The starting design is a nanobody modelled against a largely helical patch of its target, a carrier domain-containing protein. Every structure and binding effect here is computed, not measured.

Target sequence: MSVKSARPRPAEQTRTGDPVTENRAAVCKAAYERPADELEEQVACVIAEVLDVDLVGRRDSFYDFGGTSLAAIRICARIERRLGLRVDPAWLLEHDELADFAEQIRLGAA

Starting nanobody, numbered sequentially along the chain: QVQLVESGGGLVQPGGSLRLSCAASGFTFSDAFLTWVRQAPGKGPEWIADIYGDETDYRDDSTKGRFTISRDNAKNTLYLQMTSLKPEDTALYYCTARDLSGGSFYNAPDYRGPGTQVTVSS

Predicted complex (target, then binder):
């Protein structure tokens, strides 16, 4: 089986510049697993907002929703402002599943 | 010395338009992650939009429909064009800059201007 294709960014801007929110089920075939705690839920919300997807599960990959280095910076900037936690985009780029990224945030906060 | 100085605020009627400017100096403007933030009385800060290079993003669809962030690297100036203004847009608007010329977003210096007041009132 070939897994060479990269998923496109889930939203393309329209003629007016408005993003189009993607349904998770259209992008991700795996069963949805809800965030395990409040940190995962808040981080999932931020990722969903930046990547223009309606829902992000705890085992979902940032890259499957079209995540990029700039998107990682935006996610970290929003987490910092919303939660007061300084977060490194490299953590998300290296730990692309929501639950794993949230764990890096917990470790950085300690 | 780093400076961010906002201008263009003022009193405007509902439905009106304003263009805010943020004049920057003392850092590499073209390598900065730039944002507009507003703070209404009694509320926490609210991020409006960001721009890095040519890539922009907005808080939500409502904001994107009414507000446009842009930059002019030749003038070291960040802009926020606001239209269809509503009373709930009344706030202090300020810009922030995170200077990424040193490489890392995590360790980058973060700067904030004093802000410009926008008041939307009938």
């Amino acid at each position: 089986m070939s897994v060479k294709s990269a998923r496109p960014r889930p939203a393309e801007q329209t003629r007016t510049g408005d993003p189009v929110t993607e349904n998770r089920a259209a992008v991700c075939k795996a069963a949805y697993e809800r965030p395990a705690d409040e940190l995962e839920e808040q981080v999932a919300c931020v990722i969903a907002e930046v990547l223009d997807v309606d829902l992000v599960g705890r085992r979902d990959s940032f890259y499957d929703f079209g995540g990029t280095s700039l998107a990682a910076i935006r996610i970290c900037a929003r987490i910092e402002r919303r939660l007061g936690l300084r977060v490194d985009p490299a953590w998300l780029l290296e730990h692309d599943e929501l639950a794993d990224f949230a764990e890096q945030i917990r470790l950085g906060a300690a | 010395q780093v400076q961010l100085v906002e201008s263009g605020g003022g009193l405007v009627q509902p439905g009106g338009s304003l263009r805010l400017s943020c004049a920057a100096s003392g850092f590499t403007f073209s390598d900065a992650f730039l944002t507009w933030v507003r703070q209404a009385p009694g509320k926490g800060p609210e991020w409006i939009a960001d721009i890095y290079g040519d890539e922009t993003d907005y808080r939500d669809d409502s904001t994107k429909g009414r507000f446009t962030i842009s930059r002019d690297n030749a003038k070291n100036t960040l802009y926020l064009q606001m239209t269809s203004l509503k009373p709930e847009d009344t706030a202090l608007y300020y810009c922030t800059a995170r200077d990424l010329s040193g490489g890392s977003f995590y360790n980058a210096p973060d700067y904030r201007g004093p802000g410009t007041q926008v008041t939307v009132s009938s």

The binder's Phe33 (CDR1) and Phe105 (CDR3) rest on the target helix bearing Ile73 and Ala77, while its Tyr106 lies along the target's Arg86–Trp91 stretch. In CDR2, Tyr52 and Glu55 touch target Leu70, and Asp50 and Asp57 form salt bridges with target Arg74 and Arg78, respectively. Each step changes the working design, meaning the best binder so far.

What happens when p.Phe33Val and p.Arg59Ser are made together? Predicted affinity decreases, and neither change is kept. Binder Phe33 lies against target Ile73, Arg74 and Ala77, whereas Arg59 in CDR2 has no consistent partner. Valine may be too small to cover that surface, but the variant cannot be placed reliably and the two effects cannot be separated.

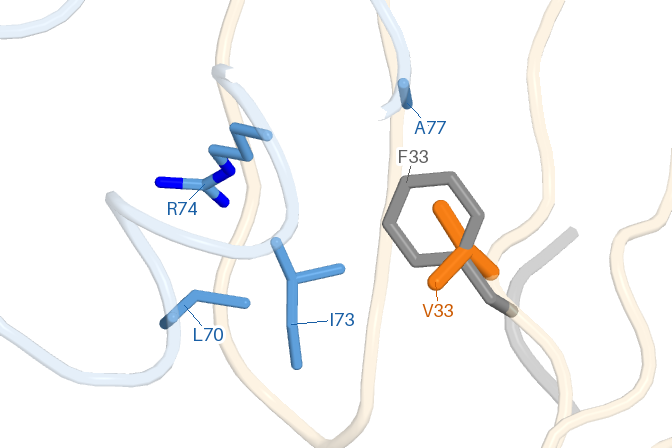
The p.Phe33Val site, with the old side chain in gray, the new one in orange, and target Leu70, Ile73, Arg74 and Ala77 in blue. In every panel, a dashed line is a polar contact in that particular model; some don't hold up in repeat predictions, and the text doesn't count them.

How does p.Tyr106Trp fare in CDR3? It is predicted to impair binding. Tyrosine hydrogen-bonds to target Arg86 through a backbone contact and nestles against that residue, Val87, Asp88 and Trp91. Tryptophan keeps only Asp88 and Trp91, suggesting that the larger ring fits this stretch poorly.

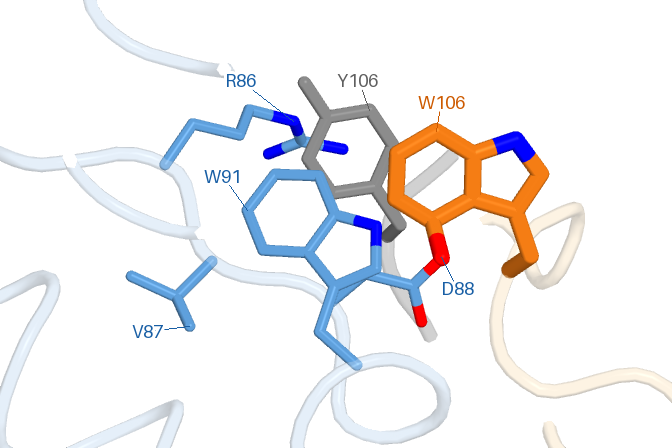
The p.Tyr106Trp site with target Arg86, Val87, Asp88 and Trp91.

What about a smaller ring, with p.Tyr106His? Predicted affinity decreases, so tyrosine stays. Histidine preserves the backbone hydrogen bond to target Arg86 but leans only on Asp88. That bond alone seems insufficient without tyrosine's broader coverage.

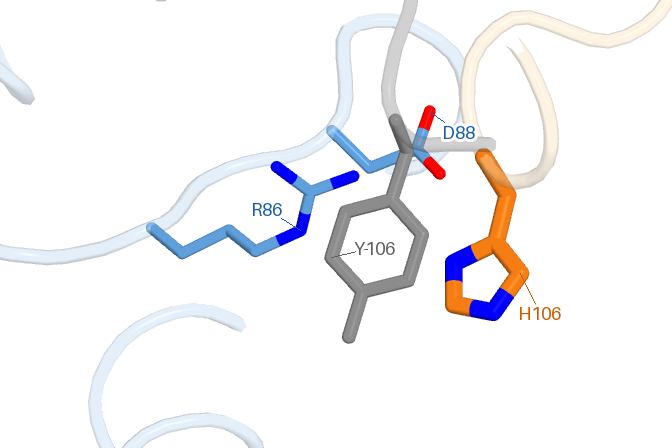
The p.Tyr106His site with target Arg86 and Asp88, the old binder laid onto the new pose.

What does p.Asp57Trp do in CDR2? It is predicted to improve binding and enters the working design. Aspartate touches target Arg74 and pairs with Arg78; tryptophan gives up the pairing and spans Leu70 and Arg74. Covering leucine and arginine's hydrocarbon stem plausibly outweighs the lost salt bridge. The binder also moves, and its Asp50 trades target Arg74 for Arg81.

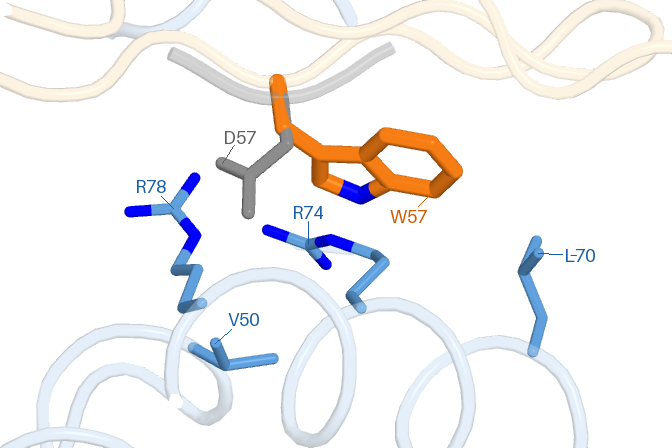
The p.Asp57Trp site with target Val50, Leu70, Arg74 and Arg78.

How does the design respond to p.Tyr106Glu? Predicted affinity decreases sharply, and the change is dropped. An acid might seem to suit target Arg86, but it removes the ring that reaches Val87 and Trp91 and could repel Asp88. This remains an inference, since no dependable pose emerges.

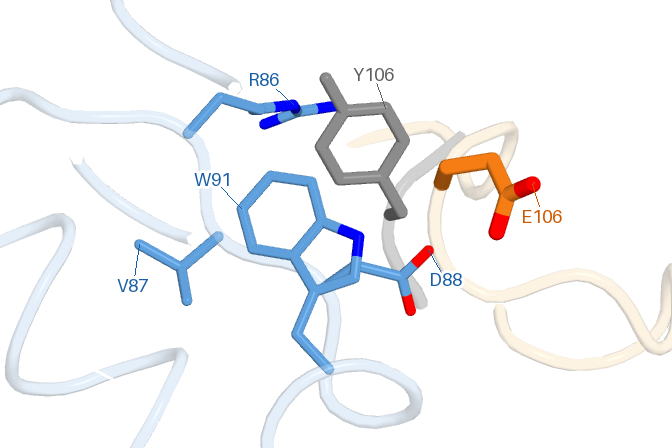
The p.Tyr106Glu variant laid onto the earlier design's pose, with target Arg86, Val87, Asp88 and Trp91.

What does p.Tyr106Trp do now that the binder carries Trp57? It is predicted to impair binding severely. The complex can no longer be modelled with confidence, so the fate of tyrosine's contacts along target Arg86–Trp91 is unknown. Tyrosine is preferred in both backgrounds and remains.

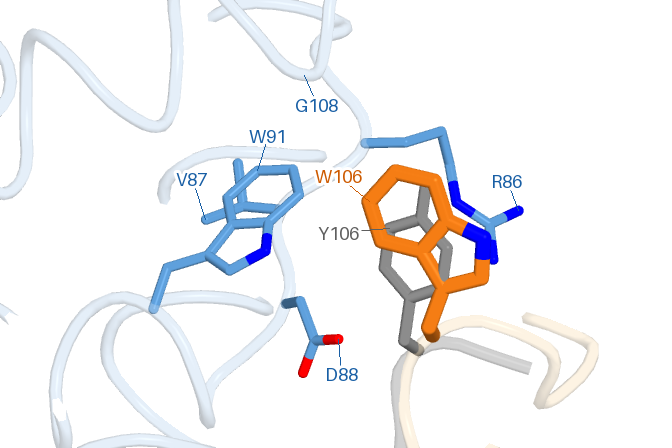
The p.Tyr106Trp site with target Arg86, Val87, Asp88, Trp91 and Gly108.

What follows from p.Glu55Trp in CDR2? Predicted affinity decreases, so glutamate is retained. Both side chains touch target Leu70, and tryptophan also reaches Ala6 as the binder shifts. The added contact may not repay that movement or the loss of an acid near an arginine-rich surface.

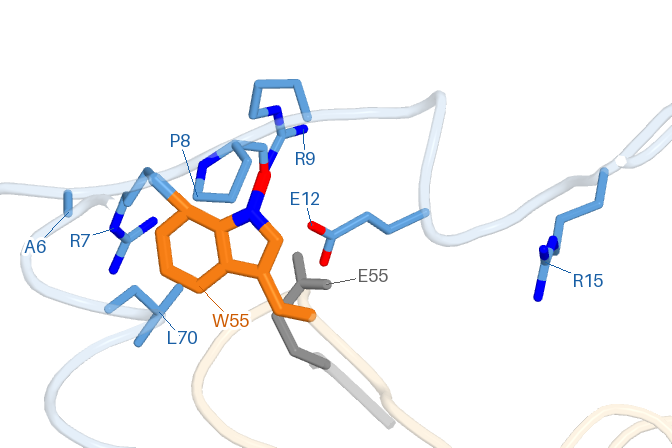
The p.Glu55Trp site with target Ala6, Arg7, Pro8, Arg9, Glu12, Arg15 and Leu70.

How does p.Tyr52Asn, in the same loop, compare? This change is predicted to impair binding and is set aside. Asparagine still meets target Leu70, but the pose adjusts: binder Phe33 loses target Ala77, and binder Trp57 loses target Leu70. In return, framework Trp47 reaches target Ala77 and binder Asp50 swings from target Arg81 to Arg74. The tyrosine ring may help keep its aromatic neighbours seated.

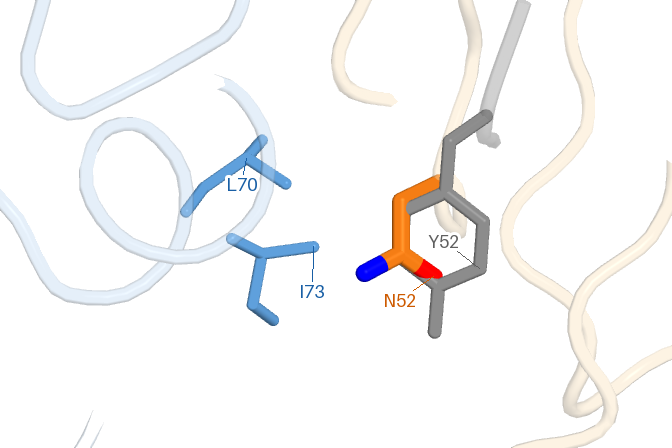
The p.Tyr52Asn site with target Leu70 and Ile73.

What comes of combining p.Phe33Lys with p.Phe105His? Predicted affinity decreases greatly, and both are discarded. The two phenylalanines share target Ile73 and Ala77, and the CDR3 ring extends to target Cys76 and Pro89. Charged or polar replacements probably suit this nonpolar patch badly, although the variant has no trustworthy pose and neither change can be blamed alone.

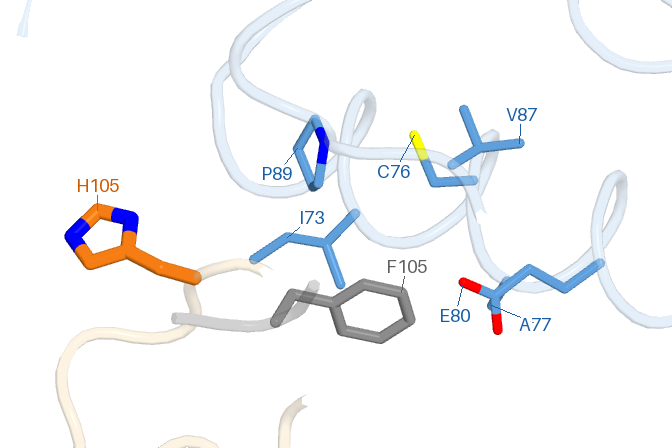
The p.Phe105His site, the variant laid onto the earlier design's pose, with target Ile73, Cys76, Ala77, Glu80, Val87 and Pro89.

What is the effect of lengthening a CDR2 acid with p.Asp50Glu? It is predicted to impair binding, and aspartate stays. Aspartate bridges target Arg78 and Arg81, while glutamate bridges Arg74 and Arg78 in a shifted pose that brings binder Phe105 against target Glu80. With charge unchanged, reach is the likelier cause, perhaps through losing the link to target Arg81.

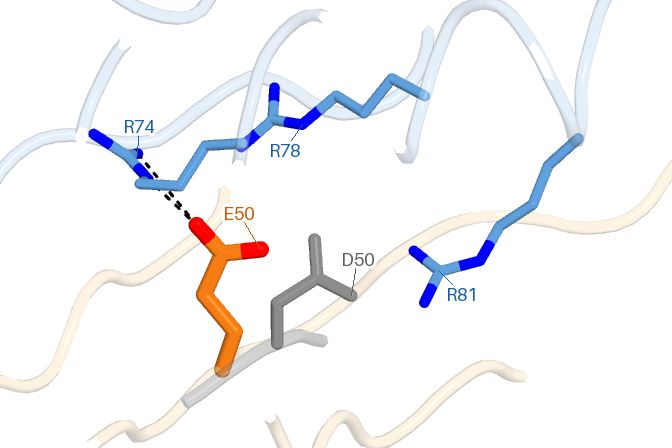
The p.Asp50Glu site with target Arg74, Arg78 and Arg81.

How does p.Arg98Lys play out in CDR3? Predicted affinity increases, and lysine is carried forward. It keeps the salt bridge to target Glu80 without arginine's close approach to target Arg86, which probably eases repulsion. As the pose moves, binder Asp50 exchanges target Arg81 for Arg74, and binder Arg59 pairs with target Glu49 while nearing the like-charged Arg82.

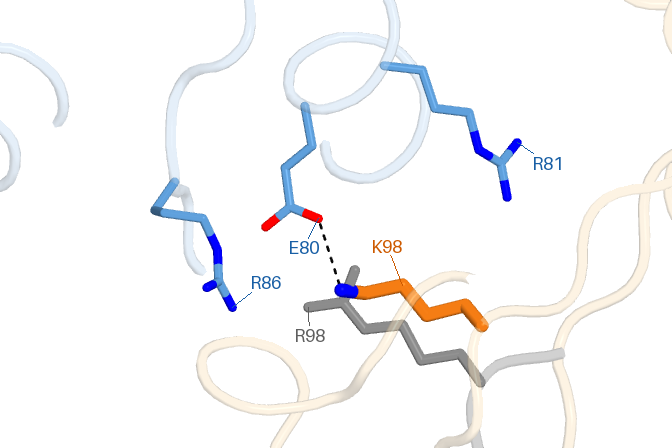
The p.Arg98Lys site with target Glu80, Arg81 and Arg86.

What happens when one step brings both p.Arg59Asn and p.Phe105Trp? Together they are predicted to improve binding, and both join the working design. Binder Asn59 has no lasting target contact, giving up both the attraction to Glu49 and the proximity to Arg82. Binder Trp105 keeps target Ile73, Ala77, Glu80 and Pro89, loses Cys76 and Val87, and hydrogen-bonds to Glu80, which phenylalanine's ring cannot do. In the altered pose, binder Phe33 leaves target Arg74, and binder Asp50 moves from target Arg74 and Arg78 to Arg81. Either change, or both, could account for the gain.

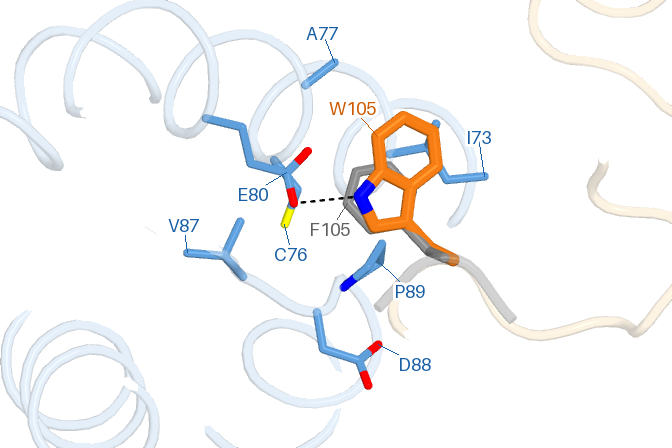
The p.Phe105Trp site with target Ile73, Cys76, Ala77, Glu80, Val87, Asp88 and Pro89.

How do p.Trp57Asp and p.Tyr106Val fare as a pair? Predicted affinity decreases steeply, and neither is adopted. Binder Asp57 pairs with target Arg78 instead of covering Leu70 and Arg74. Binder Val106 touches only target Asp88, without the hydrogen bond to Arg86. Losing both rings probably costs more than is recovered when binder Asp50 gains a salt bridge to target Arg74.

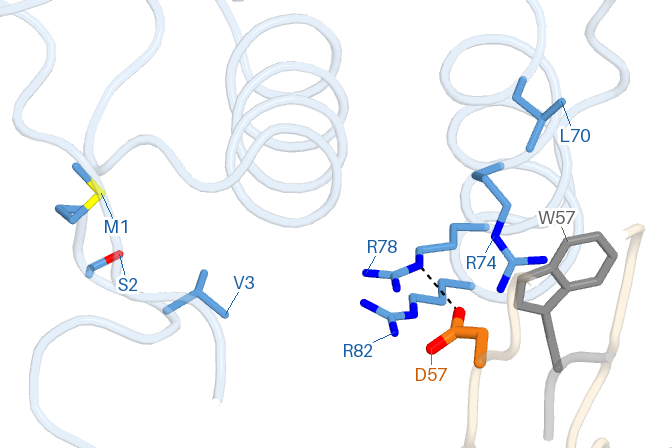
The p.Trp57Asp site with target residues including Leu70, Arg74, Arg78 and Arg82.

What does p.Trp57Asp do alone? It is predicted to impair binding, so tryptophan remains. Aspartate touches target Arg74 and pairs with Arg78 but misses Leu70, and binder Tyr106 slips off target Val87. The hydrogen bond from binder Thr35 to target Arg81 also disappears. The setback is smaller than for the pair, suggesting that valine adds a cost of its own there.

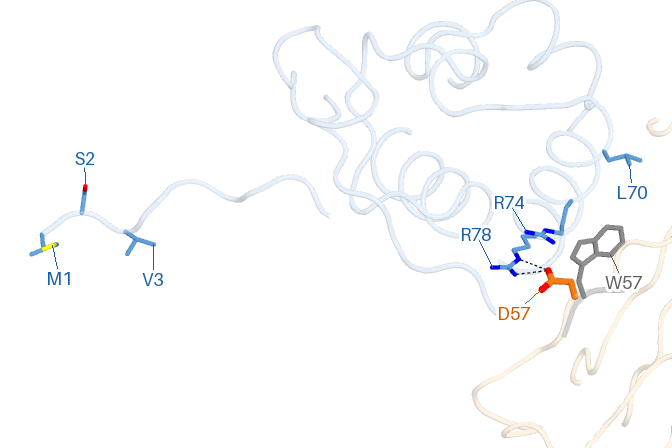
The p.Trp57Asp site with target Met1, Ser2, Val3, Leu70, Arg74 and Arg78.

What about p.Thr56Glu, next door in CDR2? Predicted affinity increases, and the working design takes the change. The pose shifts, but neither threonine nor glutamate holds a consistent contact with the target here, so the contacts do not explain the result.

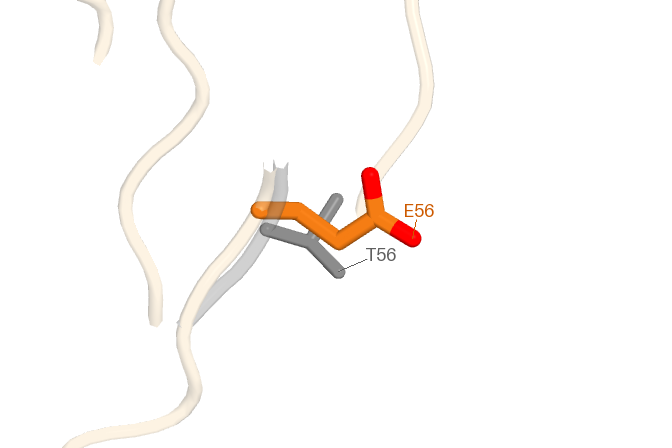
The p.Thr56Glu site, with no target residue close enough to be drawn.

How does p.Trp57Asp behave beside binder Glu56? It is predicted to impair binding strongly and is not kept. A salt bridge to target Arg78 replaces the ring's contact with Leu70 and Arg74, and binder Thr35 again loses target Arg81. Placing acids at binder positions 55, 56 and 57 may add repulsion within the loop.

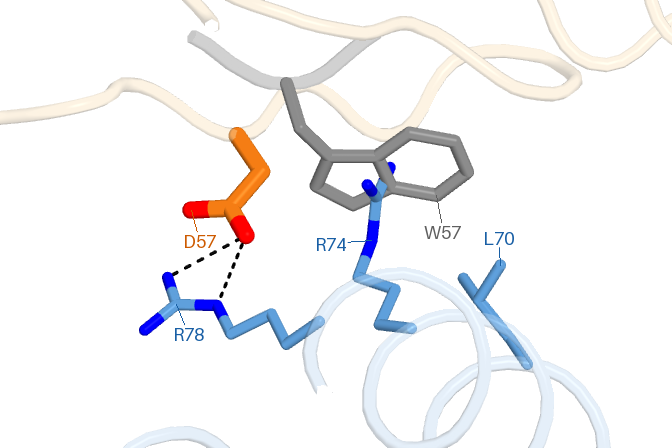
The p.Trp57Asp site with target Leu70, Arg74 and Arg78.

The best design overall carries p.Thr56Glu, p.Asp57Trp, p.Arg59Asn, p.Arg98Lys and p.Phe105Trp. Its predicted affinity is far higher than that of the starting design, and its interface is modelled with confidence.

Its sequence: QVQLVESGGGLVQPGGSLRLSCAASGFTFSDAFLTWVRQAPGKGPEWIADIYGDEEWYNDDSTKGRFTISRDNAKNTLYLQMTSLKPEDTALYYCTAKDLSGGSWYNAPDYRGPGTQVTVSS

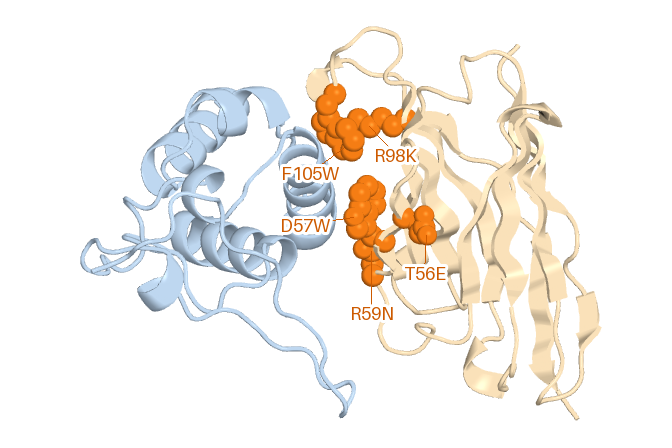
The whole final complex, with the target in pale blue, the binder in pale orange and the side chains that differ from the start as orange spheres.

Against this target, the predictions favor aromatic coverage supported by well-placed polar contacts. Binder Tyr52 and Trp57 cover target Leu70, with help from Glu55 in the same loop. Binder Phe33 and Trp105 cover target Ile73 and Ala77, the tryptophan also hydrogen-bonding to target Glu80. At binder position 106, tyrosine outperforms every alternative tried, fitting against target Arg86, Asp88 and Trp91. Target Arg81 is held by binder Thr35, Trp47 and Asp50, where the shorter acid is preferred. The predictions also favor lysine over arginine at binder position 98 and glutamate over threonine at 56, although neither is among the final contacts.

They weigh against replacing the binder's interface rings with small, polar or charged side chains, even for a salt bridge, and against adding tryptophan's bulk at binder position 55 or 106.